# Side-chain replacements in a nanobody against a Ruminococcus HicB-family protein

The target was a predicted nuclease of the RNase H fold, HicB family, from Ruminococcus, possibly a single domain of it: MAKYAYPAIFKAEKSGYSVSFPDISGCFTQGDTLEEAKDNSKDALCLMLYDIEEKGEAIPEVSKLKEIQAKCKDIACIINCDTSEYRSHFKKLGLH

The starting binder was a nanobody (VHH) of 119 residues: QVQLVESGGGLVQAGGSLRLSCTASGRTSSIRSRAWFRQAPGKEREFLATVLKAIDMEYYMDSVKGRFTISRDKGKNTVYLQMDSLKPEDTAVYYCTADAFGDDDIEYWGQGTQVTVSS

In silico complex, binder last:
Amino acid sequence: MAKYAYPAIFKAEKSGYSVSFPDISGCFTQGDTLEEAKDNSKDALCLMLYDIEEKGEAIPEVSKLKEIQAKCKDIACIINCDTSEYRSHFKKLGLH
Amino acid sequence: QVQLVESGGGLVQAGGSLRLSCTASGRTSSIRSRAWFRQAPGKEREFLATVLKAIDMEYYMDSVKGRFTISRDKGKNTVYLQMDSLKPEDTAVYYCTADAFGDDDIEYWGQGTQVTVSS
């Protein structure tokens, strides 16, 4: 079982939020509300980390939330995920 | 409490194309993935492709890679399966699914749409 926690940045847009993970290259998502953006960010993080695990690549180092928040005016918070969830889902579909 | 309605099936000649649509209605906010399956006569249901809500990342079975493309219309709760270079062995009932990752079984299935590929 692999559980992770990474800081995410939530940037307010015209009609919602865009989300990025400073430590996870290419990991982006969005939501119409902050709550939706947070929910989607969990899935986005989890999928990207699942892919890293499956490829056998090194898990990215985690930046400190304080340092991330100091560099921007956007909302920053820690997002938790458990990659076993996606592993179970792909098993359910019949992927091996 | 999610309803899935497939459309776009039909008869097509080998080498041709079809685009299937699947529109979701009801309480769709908890849905985390959408997928397509098919079942040919006398065979088990076969997974084809999936797309995840949070990231536009798609997974395909090898047998359909390069020929089938899953996509979605974010504003309409609709997913598509573009099927190109169709072969007679693609003849089957095609189902769309939706899942919230809550159970061991896939939660929601459409009624199915028939695709028949003639040689």

The site was largely helical. It combined the target's acidic D39, D43 and D51 with a nonpolar patch at A44, L47 and M48 and an aromatic group of Y86, H89 and F90. In the starting binder, L52, I55, M57 and Y59 of CDR2 gathered around target L47, while R32 of CDR1 formed salt bridges with target D43 and E85. CDR3 reached target H89 and K92, and framework F37 and F47 covered target L93.

All structures and outcomes here were computed, so the verdicts reflect predicted interface scores and not measured affinities. Numbering is sequential along each chain and follows no antibody scheme. Every replacement was in the binder, and each mutant was compared with its parent, the best design up to that point.

## R32->H + I55->L + F101->N

This mutant was inferior by the score. In the parent, R32 paired with target acids, I55 lay on the nonpolar patch, and F101 of CDR3 rested against target E85, Y86 and H89. Losing charge and aromatic surface may have mattered, but the mutant had no reliable pose and the replacements could not be separated.

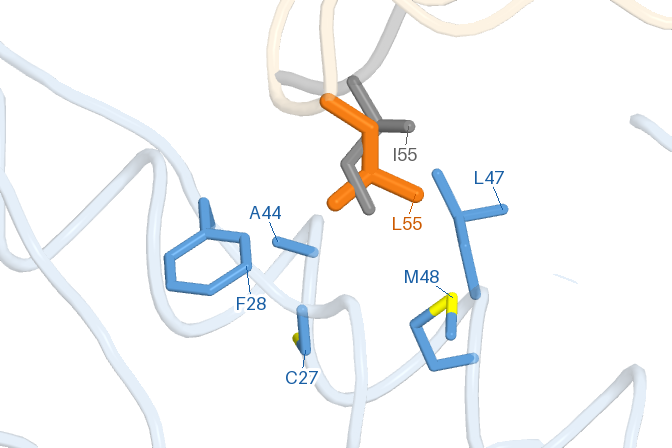
I55->L near target A44, L47 and M48, with the old side chain gray, the new one orange and target residues blue. The close-ups each come from a single predicted structure, whose polar contacts are dashed; the text goes by what most predictions agree on, which may be fewer bonds.

## F101->H

Histidine alone at position 101 scored as inferior to the parent. Its contacts could not be assigned with confidence. A smaller, more polar ring plausibly substituted poorly for phenylalanine where it lay in this parent, against target E85, Y86 and H89.

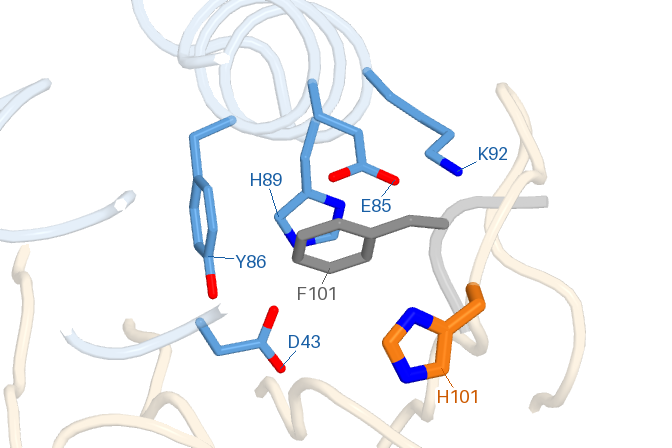
F101->H laid onto the parent's pose, near target E85, Y86 and H89.

## M57->K

The score left this mutant about level with the parent, which was retained. M57 had packed against target L47, whereas lysine formed a salt bridge with target D51. New packing appeared elsewhere against target Y86, F90 and L95, but CDR3 lost hydrogen bonds to target H89 and K92, so gains and losses may have cancelled.

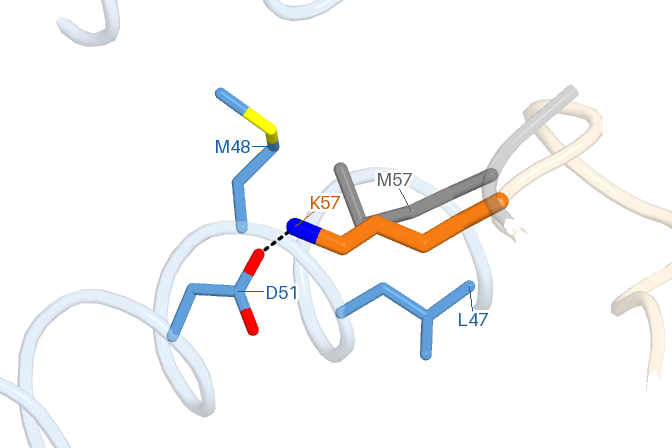
M57->K beside target L47, M48 and D51.

## R32->Y + F101->Q + D105->T

Together these replacements were inferior by the score, and no dependable pose emerged. They removed the charge of R32 and the ring of F101, along with a CDR3 aspartate that had only grazed target K92. The first two seemed the likelier causes, given their closer involvement with the target.

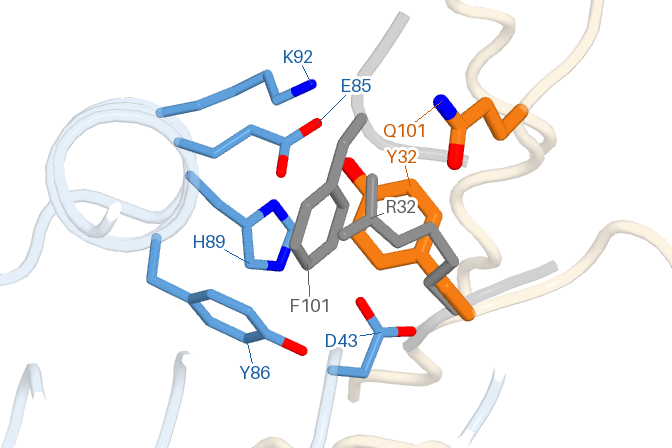
R32->Y + F101->Q laid onto the parent's pose, near target D43, E85, Y86 and H89.

## I55->N + M57->K + D99->E

The result was inferior by the score. Two hydrophobic residues on target L47 became polar, and D99, which had hydrogen-bonded to target H89 and paired with target K92, was lengthened. Because M57->K alone had been neutral, suspicion fell on the other replacements or on the combination, although the mutant could not be placed reliably.

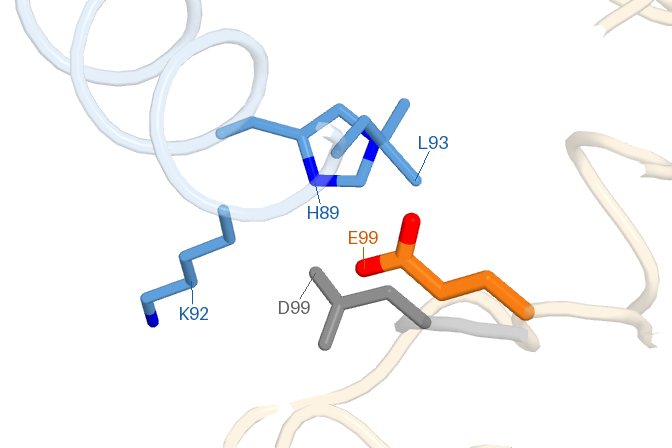
D99->E beside target H89, K92 and L93.

## F101->Y

Tyrosine at position 101 proved inferior by the score and left the binding mode uncertain. It added only a hydroxyl to the ring lying against target E85, Y86 and H89, which suggested little tolerance for extra length or polarity in that setting.

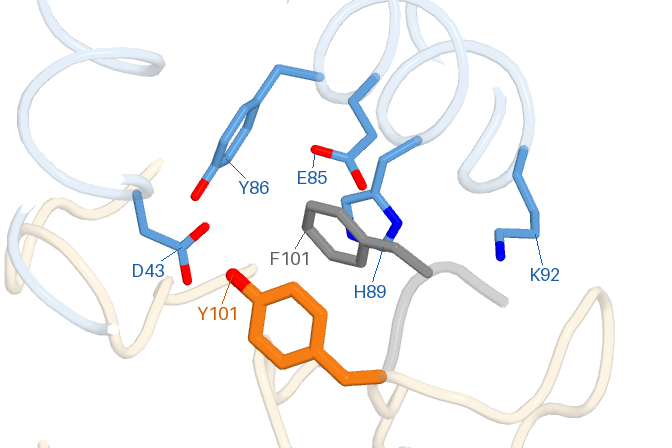
F101->Y laid onto the parent's pose, near target E85, Y86 and H89.

## S33->E

This CDR1 mutant was superior by the score and became the parent. Glutamate, like serine, hydrogen-bonded to target H89 and packed against it, but its longer reach and carboxylate may have suited the imidazole better. Binder M57, Y59 and M61 gained packing against target D51, L95 and G94, respectively. Meanwhile, binder D99 largely released target H89, and binder T50 lost its packing against target L93.

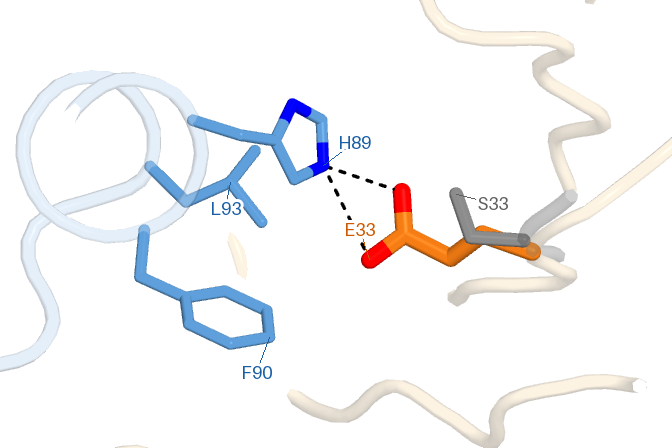
S33->E beside target H89, F90 and L93.

## L52->Y + I55->N + M57->K

By the score this mutant was far superior, and all three replacements were carried forward. L52 had contacted target L47, while the larger tyrosine spanned target D43, L47 and F90. K57 kept methionine's packing against target L47 and added a salt bridge to target D51, as suits a hydrocarbon stem with a charged tip. N55 only brushed the patch that isoleucine had covered.

Elsewhere, binder Y59 gained packing against target L47 and a hydrogen bond to target D51, and binder F101 shifted from target Y86 and H89 toward D39. Since I55->N + M57->K had appeared in an inferior mutant, Y52 was an attractive explanation, but the backgrounds also differed at positions 33 and 99, so its contribution was not isolated.

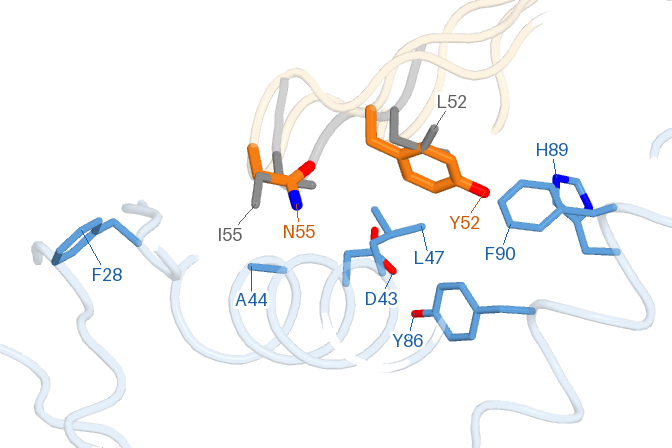
L52->Y + I55->N among target F28, D43, A44, L47 and F90.

## Y59->E

Glutamate at position 59 was far inferior by the score. Tyrosine had packed against target L47, F90 and L95 and hydrogen-bonded to target D51, whereas glutamate retained only the L95 contact. Binder Y52, K57 and M61 also lost packing. The ring probably supported this whole region, and a carboxylate near target D51 may have added repulsion.

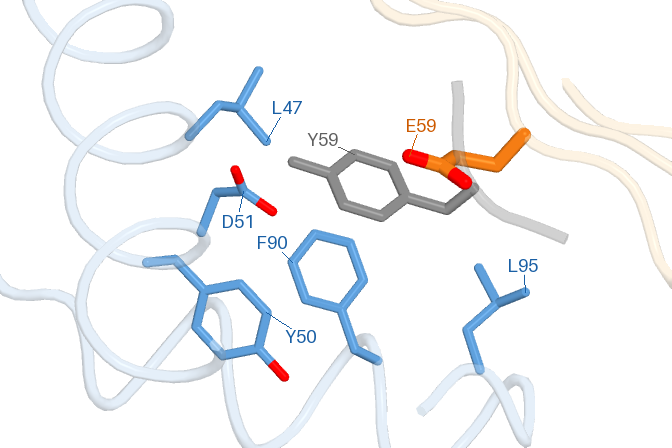
Y59->E among target L47, D51, F90 and L95.

## E33->P + N55->H + Y59->R

This combination scored as far inferior and yielded no trustworthy pose. Proline could not reproduce the hydrogen bond from E33 to target H89, and arginine replaced the well-packed ring of Y59. Either could have been costly, while the effect of enlarging the lightly engaged N55 remained unknown.

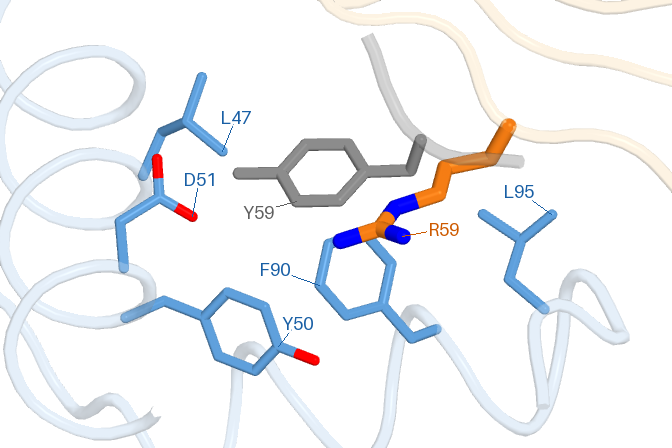
Y59->R near target L47, D51, F90 and L95.

## Y52->L + K57->D + F101->Y

Relative to the parent, the mutant was far inferior by the score. It gave up the broad ring of Y52, put an acid where K57 had paired with target D51, and added a hydroxyl to the ring lying against target D39 and D43. Charge repulsion was a plausible contributor, but no reliable pose supported that reading.

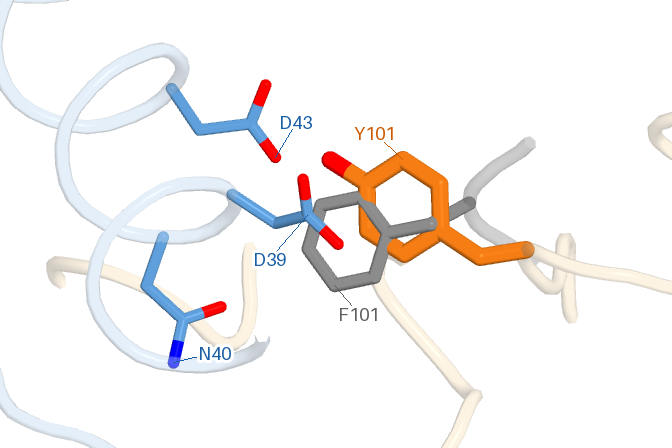
F101->Y laid onto the parent's pose, near target D39, N40 and D43.

## K57->N

This single replacement made the design far inferior by the score. Asparagine hydrogen-bonded to target D51 but lost both the salt bridge and the packing against target L47. Binder Y52 also lost its packing against target D43, and binder F101 returned to target Y86 and H89. In this parent, a short neutral side chain apparently could not stand in for lysine's length and charge.

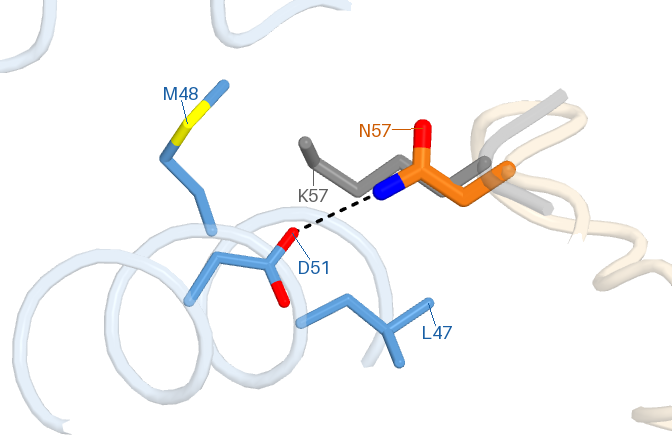
K57->N beside target L47, M48 and D51.

## Y52->V + K57->L + D99->E

The score marked this mutant as far inferior. Valine kept only target L47 among tyrosine's partners, leucine found no stable contact, and binder Y59 lost its hold on target L47 and D51. Position 99 remained peripheral, so the erosion of the CDR2 contacts was the more likely cause.

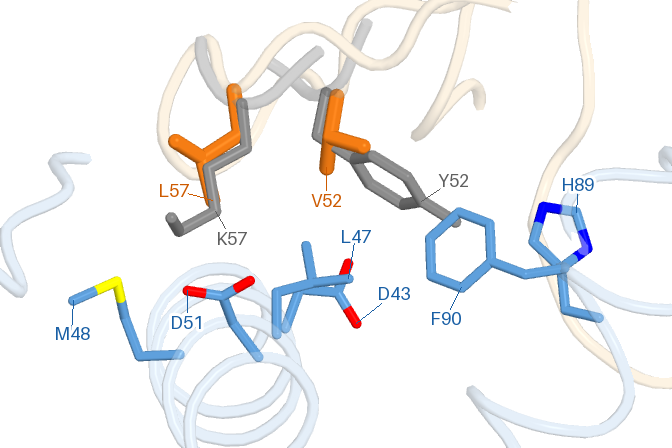
Y52->V + K57->L near target D43, L47, D51 and F90.

## R32->M

Methionine at position 32 was far inferior by the score. In the parent, arginine formed a salt bridge with target D43 and a hydrogen bond with target Y86. The mutant could not be positioned confidently, but methionine is long and uncharged, which pointed to arginine's guanidinium group as the important feature.

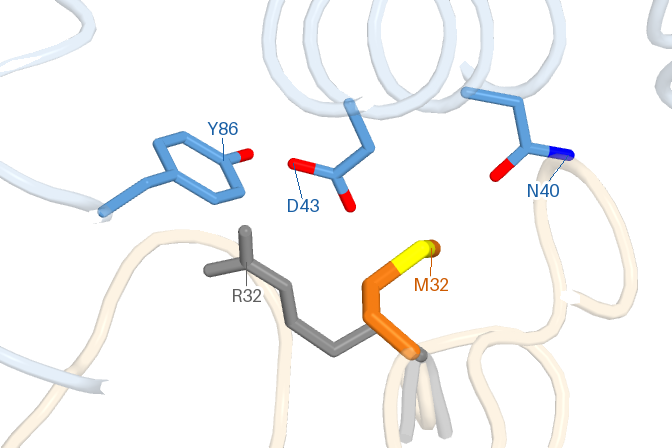
R32->M near target N40, D43 and Y86.

## Y52->L + Y59->V + F101->Y

These replacements gave a far inferior score and no credible pose. Both CDR2 tyrosines had lain against target L47 and F90, and smaller aliphatic residues probably could not cover the same surface. Valine also lacked the hydroxyl to bond with target D51. The share due to F101->Y could not be determined.

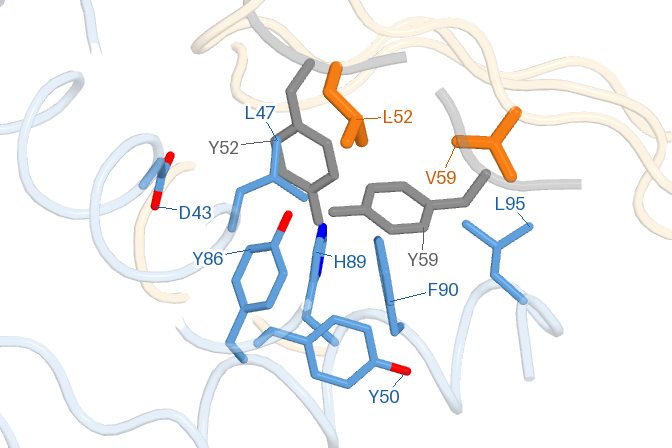
Y52->L + Y59->V near target D43, L47, F90 and L95.

## R34->T + D99->E + F101->H

The mutant was superior by the score and replaced the parent. Neither residue at position 34 made a stable target contact, and E99, like D99, only skimmed target H89. H101 kept phenylalanine's packing against target D39 but not D43. These contacts did not explain the gain. Histidine, inferior in the starting design, may have been better tolerated now that it faced an acidic surface, but no replacement could be credited individually.

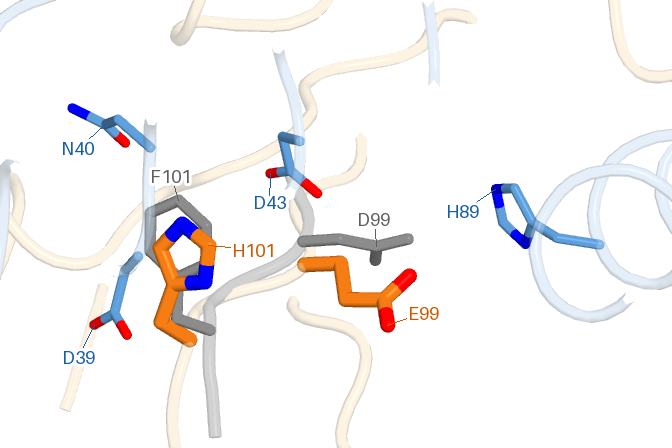
D99->E + F101->H near target D39, N40, D43 and H89.

## The resulting design and the preferences of the site

The best design overall had this sequence: QVQLVESGGGLVQAGGSLRLSCTASGRTSSIRETAWFRQAPGKEREFLATVYKANDKEYYMDSVKGRFTISRDKGKNTVYLQMDSLKPEDTAVYYCTAEAHGDDDIEYWGQGTQVTVSS

It carried S33->E + R34->T + L52->Y + I55->N + M57->K + D99->E + F101->H. It was far superior to the starting design by the score, and its interface was predicted with confidence.

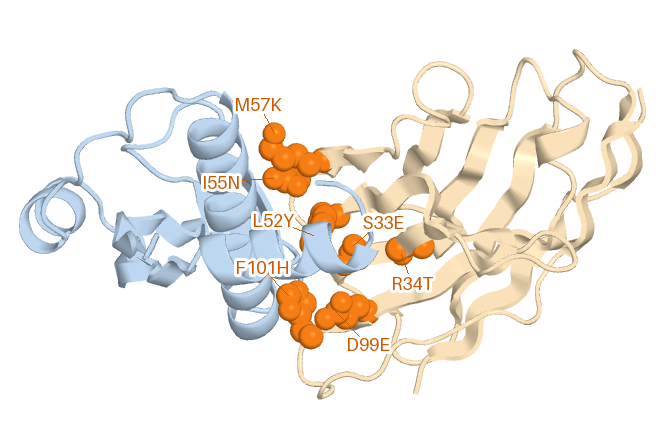
The whole final complex, with the target pale blue, the binder pale orange and side chains differing from the start as orange spheres.

The predictions favored aromatic cover over target L47 and F90, flanked by long basic side chains that met the target's acids. Binder Y52 and Y59 supplied the cover, while binder R32 and K57 paired with target D43 and D51, respectively. Single replacements supported R32, K57 and Y59 directly, as well as glutamate over serine at binder position 33, facing target H89. The evidence for Y52 came only from combinations.

Around this core, binder K53 paired with target E36, the backbone of binder A54 hydrogen-bonded to target T29, and framework F47 and M61 lay against the target's L93 to L95 segment, although none of these positions was varied. Preferences at binder positions 55, 99 and 101 appeared to depend on context, since N55, E99 and H101 each occurred in both inferior and superior mutants.

The predictions argued against removing the positive charge at binder positions 32 or 57, putting an acid at 59, or exchanging the tyrosines at 52 and 59 for smaller aliphatic residues. Tyrosine at 101 appeared only in inferior mutants.